# Editing a minibinder against a bacterial HTH merR-type domain-containing protein

The target is a bacterial HTH merR-type domain-containing protein: MDALTINEAAETSGWTPRMLRYIEELGLVEPPRSSGGYRLYGPGELQRLRTLRELLDRFDLGLGDVGFARRMQRDDALRTVVEGWLEAEPARPEHVPADDWLEWEQDKHERLLAEAARRDTTLTETP

The starting minibinder is: PSRPRRVYDRYYSASHALLVAIPRRSPLADQERIRAEFGEARRALIRELERSVGEDGSENARIFLEFVLAAR

Modelled complex:
């Protein structure tokens, strides 16, 4: 059965070997393994790699957009940031004195309302 | 679940839907729907991150927002 090694597939697909391993880790293209355990890229795998590149280019997407879950598994700093955001309790910003916190929140509300109004106008004008 | 959690879960799911659709030759209508949903989910995430930066002063939200804006 005709198949390429990872280095041969990289030369033909326009992906580096590192990216091919990441693409497999994401579940996008999962080559079978030889009896020796190395990856085998057949015609189907090569077609899927080409389709992936075309899709990412067409939509101006990166592997980061589609590989977010795996990036969080591999990137300890990103995972800590995201989980910290999701689990956060309300807290006074460091630059805001306690006596000013209520007024700061009230003022922030007004700024967000104004920003939302501007974004709605921009969206209706632009697309 | 909290609004940040709902918006994050939507983004996670939409990103995963792209993963599933890419290796298949999904019908053109399905591709359009999946692309549109990802766009909406990303915009909703960005809005919620901006709210967390502005309302809560969240440094974590600021860092994540920078990642999302740069993840192209």

All structures here are computed rather than measured, so every effect on binding is a prediction too.

## The hydrophobic surfaces around target W85, F68 and L28

Trial 1 makes the binder edits P4F and F67E. P4, in helix 1, rests on target W85, and F67, in helix 3, lies against target F68, R71 and L78. The variant is expected to be a much weaker binder, so the starting design stays. No reliable bound arrangement emerges. A carboxylate beside hydrophobic side chains could be costly, as could extra bulk against W85.

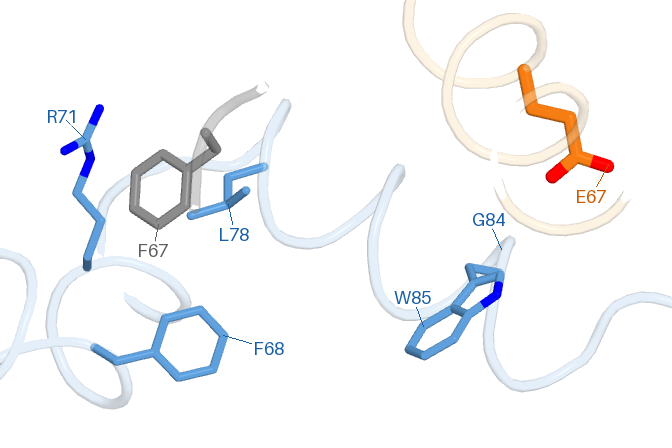
F67E laid onto the earlier pose near target F68, R71 and L78, with the old side chain gray, the new one orange and target residues blue. Dashes in these pictures mark polar contacts in a single prediction; a bond that most other predictions lack is treated as absent in the text.

Trial 2 pairs I22L with L49N. Binder I22 sits among target L28, L52, L55 and V66, while L49, in helix 2, touches target W85. The pair underperforms badly in silico and is dropped. Its placement is uncertain, but asparagine plausibly covers an indole poorly, and leucine's different branching may also matter.

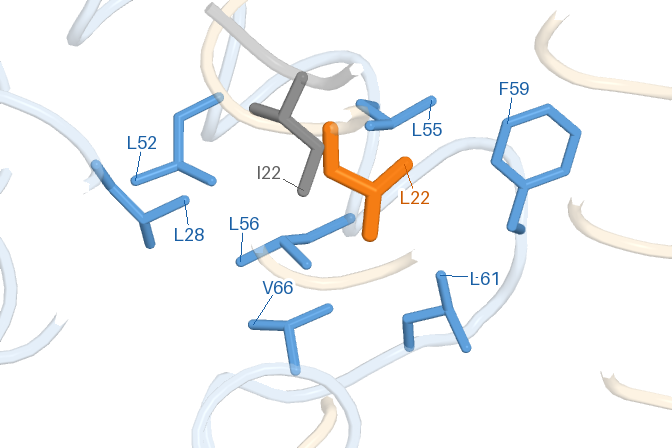
I22L overlaid on the earlier pose, among target L28, L52, L55 and V66.

Trial 3 changes helix 1 with Y12E and L19H. Y12 leans on target F68 and A69, and L19 on target L28 and V66. These edits are predicted to weaken binding greatly, and neither is kept. The binder has no convincing pose, perhaps because both replacements bring polar groups to a greasy surface.

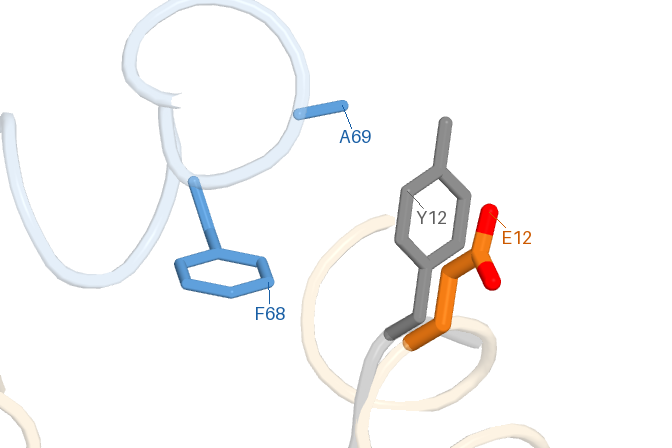
Y12E on the earlier pose, beside target F68 and A69.

In trial 4, the edits are F38N and E48Y, both in helix 2. F38 contacts target L61 and D65, and E48 lies along target W85. The combination is predicted to be very damaging, leaving the start in place. There are no dependable new contacts to inspect, though losing nonpolar cover over L61 is one possible cause.

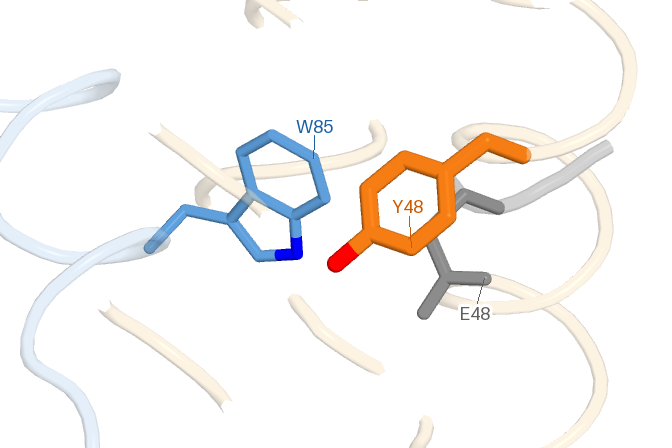
E48Y superposed on the earlier pose, next to target W85.

Trial 5 combines E48D, at the same contact with target W85, and D56H, where the aspartate only grazes target K108. The variant falls far behind the start in silico and is set aside. It cannot be placed with confidence. Aspartate may be too short to lie along the indole, but the contacts do not explain so large a loss.

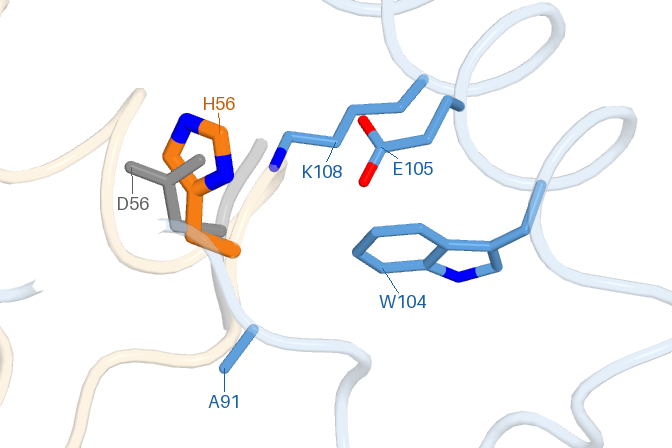
D56H on the earlier pose, near target W104, E105 and K108.

Trial 6 introduces R25N and L49D. The binder's loop residue R25 hydrogen-bonds to target Q47, and L49 meets target W85. A much weaker binder is expected, so the start remains the best design so far. No clear pose results. Burying a charge against the tryptophan is a likely penalty, and asparagine may also fall short of Q47.

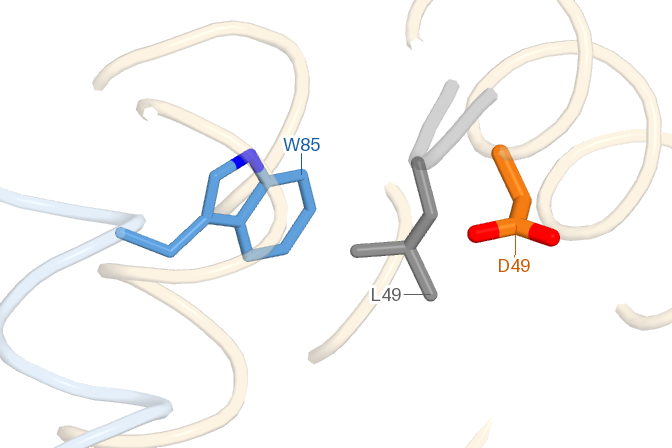
L49D overlaid on the earlier pose, beside target W85.

## Target F59 and the face from F68 to L86

Trial 7 makes R35A and L49Y in helix 2, where R35 touches target F59 and L49 touches target W85. The pair is predicted to strengthen binding greatly and becomes the best design so far. The binder shifts: A35 meets target L55 and F59, and Y49 spans target W85 and L86. Binder Y12 gains hydrogen bonds to target Q73, while Y8 and Y12 leave target F68 and P4 leaves W85. Alanine may let the helix settle closer to a hydrophobic patch, although either edit could drive the gain.

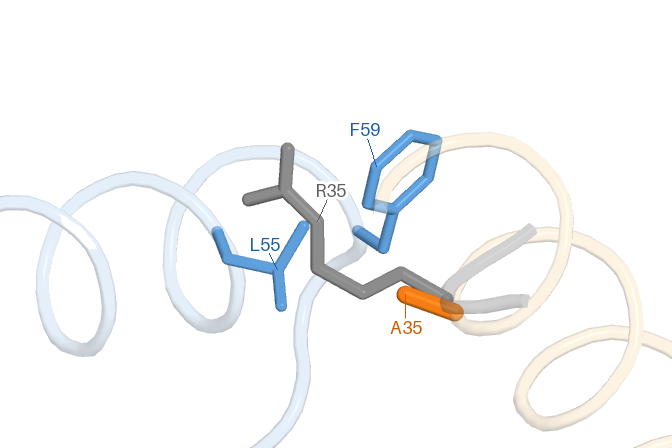
R35A beside target L55 and F59, with the old binder laid onto the new pose.

Trial 8 tests F64N and A71Q in helix 3. In the current pose, F64 only brushes target W85, and A71 target F68. The edits are predicted to be severely damaging and are not retained. No trustworthy pose remains, and such light contacts hardly explain that; F64 may help hold the binder's own helices together.

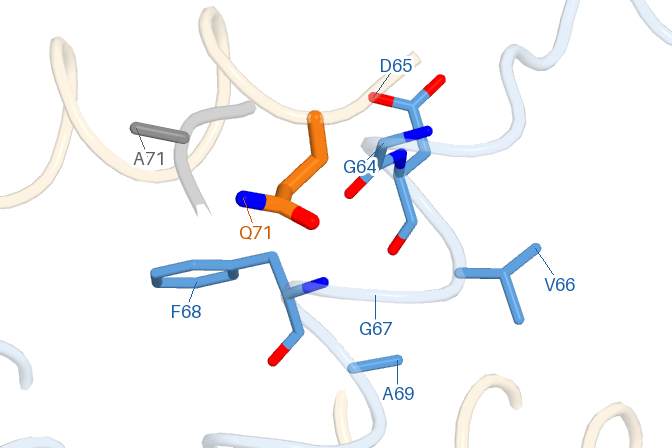
A71Q on the earlier pose, near target G64, D65 and F68.

Trial 9 brings Y49E and S52W. Y49 covers target W85 and L86, whereas S52 scarcely reaches W85. This variant underperforms in silico, so the trial 7 design stands. W52 now lies on the target tryptophan and binder Y12 reaches target M72, but E49 has no persistent contact and binder Q31 loses target L55. The added indole apparently cannot make up for a charge at position 49.

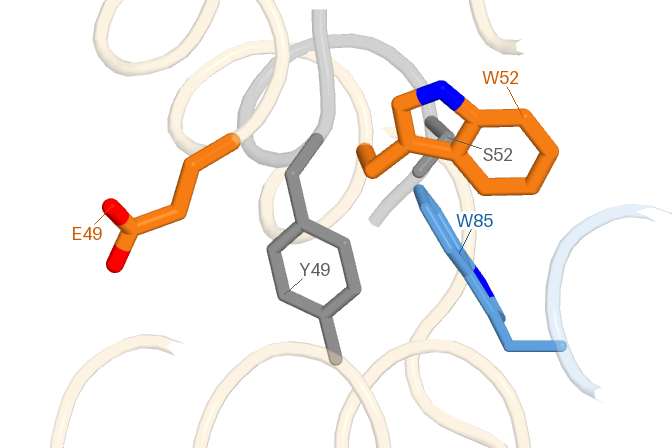
S52W and Y49E around target W85, with the old binder superposed on the new pose.

Trial 10 makes Y8N and S15W in helix 1. Y8 nestles against target M72, V82, E83 and L86 and hydrogen-bonds to E83, while S15 sits against target A69. Binding is predicted to weaken sharply, and both edits are discarded. With no reliable complex, the likely causes are lost hydrophobic bulk at position 8, crowding at position 15, or both.

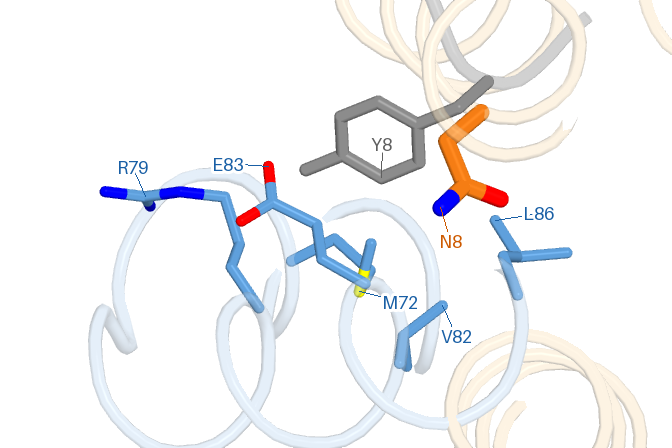
Y8N on the earlier pose, among target M72, V82, E83 and L86.

Trial 11 combines A36R and F67S. A36 touches target F59, and F67 by now has no lasting target contact. The variant is expected to be a stronger binder, and both edits carry forward. The pose moves, bringing S67 against target F68. R36 keeps the F59 contact, despite lying near the positive charge of target R58. A small, neutral serine may let helix 3 approach in a way the glutamate of trial 1 does not, but its share of the gain is not isolated.

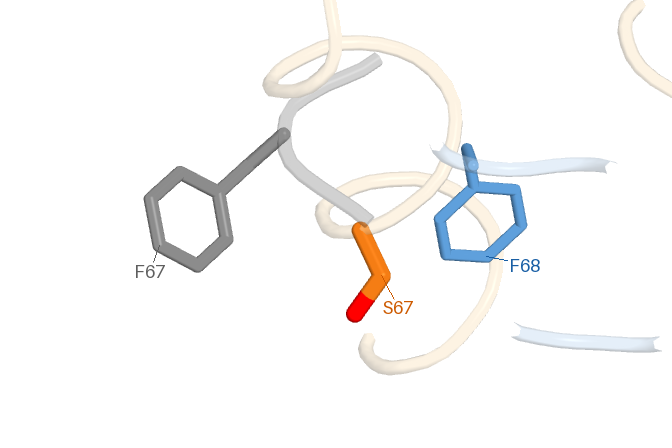
F67S beside target F68, with the old binder laid onto the new pose.

## The target's P90 loop and neighboring helices

Trial 12 makes E55Q and E59F, replacing binder glutamates that have no consistent contact with the target. The pair is predicted to weaken binding, so the trial 11 design stays. The new phenylalanine reaches target P90. Binder R5 trades its contact with target L86 for a salt bridge to target E83, and binder S15 leaves target A69. A peripheral gain seems to come at the expense of helix 1 packing.

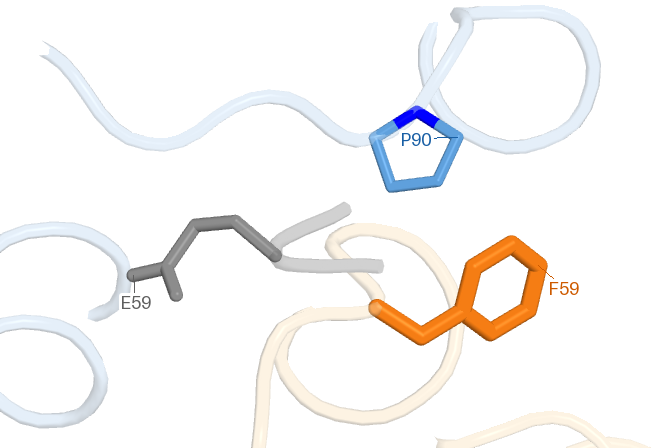
E59F next to target P90, with the old binder overlaid on the new pose.

Trial 13 pairs Y8I with A61R. Y8 still contacts target M72, V82, E83 and L86, and A61 just skims target W85. The edits are predicted to be tolerated, with no clear gain, and are not adopted. In a shifted pose, I8 and R61 both meet W85. Binder Y11 hydrogen-bonds to target D65, Y12 moves from target Q73 and R79 to F68, and L19 leaves target A69. Gains and losses may cancel, with isoleucine preserving a hydrophobic character that asparagine lacks.

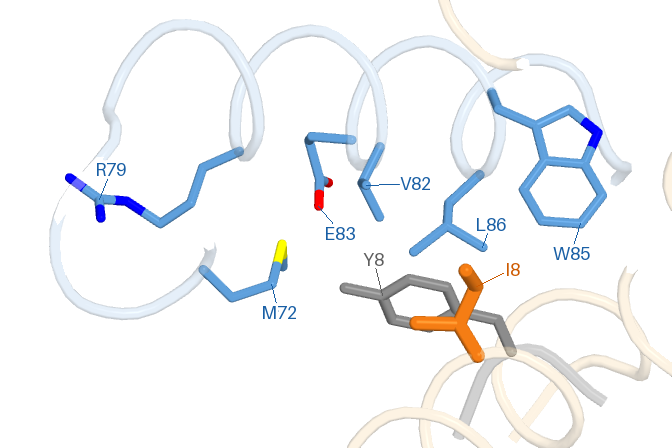
Y8I among target M72, V82, E83, W85 and L86.

Trial 14 introduces R5V and L19A. R5 lies on target L86 and forms a salt bridge with target E87, while L19 now touches target A69, R70 and Q73. The variant underperforms heavily in silico and is dropped. Its bound position is unresolved. Alanine probably leaves a gap under helix 1, and valine cannot make the salt bridge.

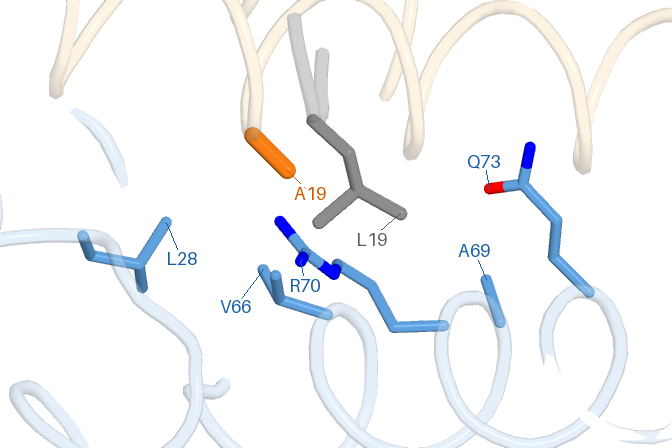
L19A with target L28, V66, A69, R70 and Q73.

## Target D65 and the edges of the site

Trial 15 makes F38L and Y49L, the latter restoring the starting residue. F38 contacts target L61, D65 and A69, and Y49 now only grazes target L86. The pair is predicted to be advantageous and gives the new best design so far. As the binder shifts, L38 keeps L61 and D65, and L49 settles on target W85. Binder Y8 exchanges target E83 for F68, Y12 leaves target Q73, and R3 gains a backbone hydrogen bond with target E94. Smaller hydrophobic side chains may seat helix 2 more comfortably, though the two effects cannot be separated.

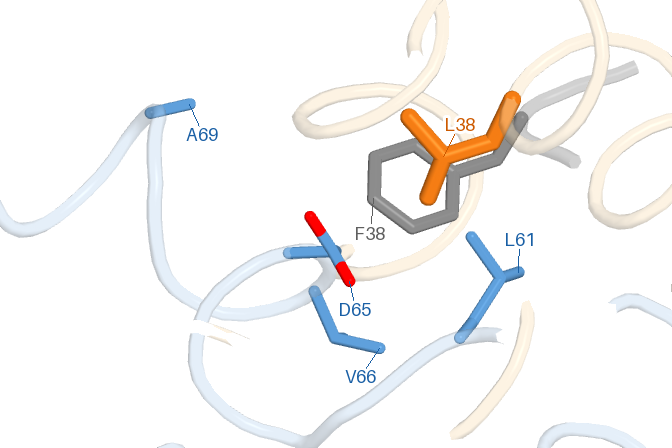
F38L near target L61, D65, V66 and A69.

Trial 16 tests R5M and E55N. R5 rests on target L86, and E55 now forms a salt bridge with target R92. Predicted binding is essentially unchanged, so neither edit is kept. M5 holds L86 and adds target W104, while N55 has no stable partner. Binder R3 loses target E94, and D56 loses its hydrogen bond to the backbone of target A91. Extra nonpolar contact may offset these exposed polar links.

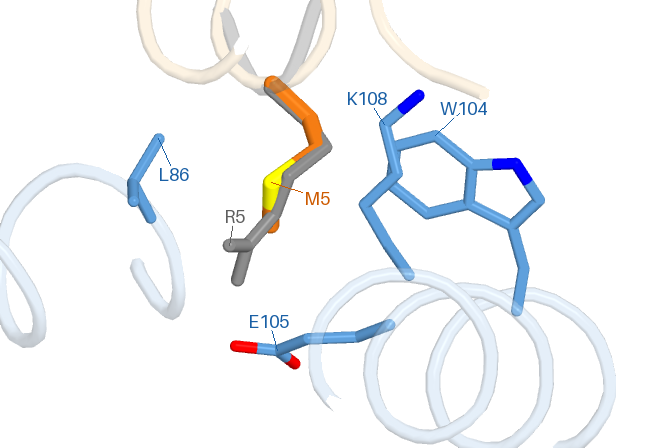
R5M near target L86 and W104, with the old binder laid onto the new pose.

Trial 17 combines R3M and E32A. R3 contacts target E94, while E32 lies on target L55 and pairs with the charge of target R58. The variant performs about equally in silico and is not carried forward. M3 makes no sustained contact, A32 meets target F59, and binder L28 reaches target T51. The links to target R92 and A91 disappear again, suggesting that these peripheral interactions are replaceable.

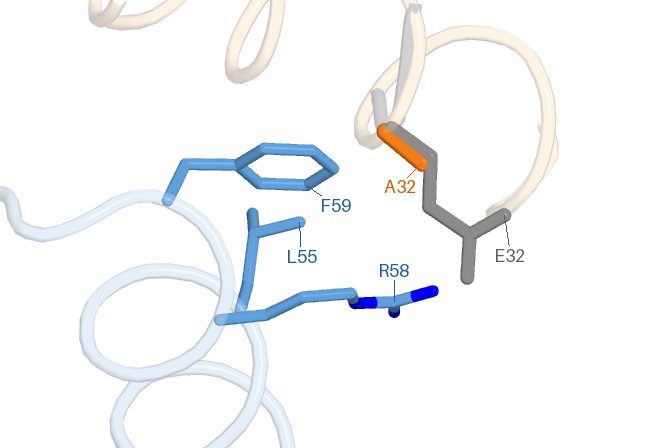
E32A beside target L55, R58 and F59.

## The whole interface

The best design overall comes from trial 15. It carries R35A, A36R, F38L and F67S, has a confidently modelled interface, and is expected to be a much stronger binder than the start.

Its sequence is: PSRPRRVYDRYYSASHALLVAIPRRSPLADQERIARELGEARRALIRELERSVGEDGSENARIFLESVLAAR

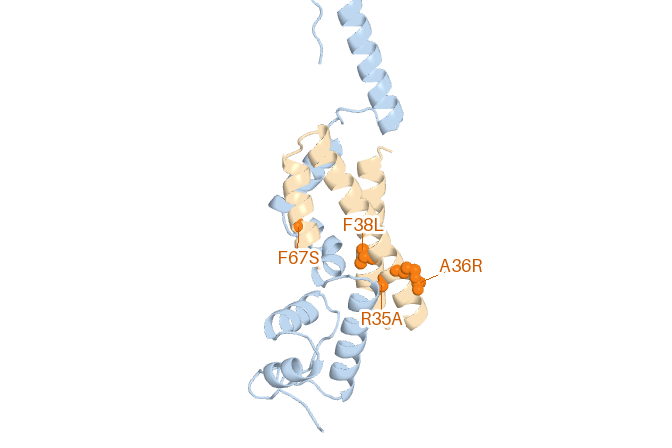
The final complex, with the target pale blue, the binder pale orange and side chains that differ from the start as orange spheres.

The predictions favor a binder that covers the target's hydrophobic surfaces with well-fitting side chains. In the final model, target W85 is surrounded by binder residues including P4, L45, E48, L49 and F64, with a hydrogen bond from S52. Binder Y8, Y11, Y12 and F64 gather around target F68, while L19, I22 and P23 cover target L26 to L28. The small binder S15 hydrogen-bonds to the target backbone between D65 and A69.

Because the edits come in pairs, preferences at single positions are inferences. The favored designs keep hydrophobic or aromatic side chains at binder positions 8, 12, 19 and 64, isoleucine at 22, and glutamate at 48. The best of them has leucine at 38 and 49, alanine at 35 against target L55 and F59, arginine at 36, and serine at 67, which ends up hydrogen-bonded to target R71. The charged binder residues at 3, 32 and 55 appear more negotiable.

The predictions argue against short polar or acidic side chains at binder position 49, against stripping hydrophobic surface from 8, 12, 19, 38 or 64, and possibly against bulk at 15 or a negative charge at 67. A new contact at the edge of the site is not expected to repay lost packing at its center.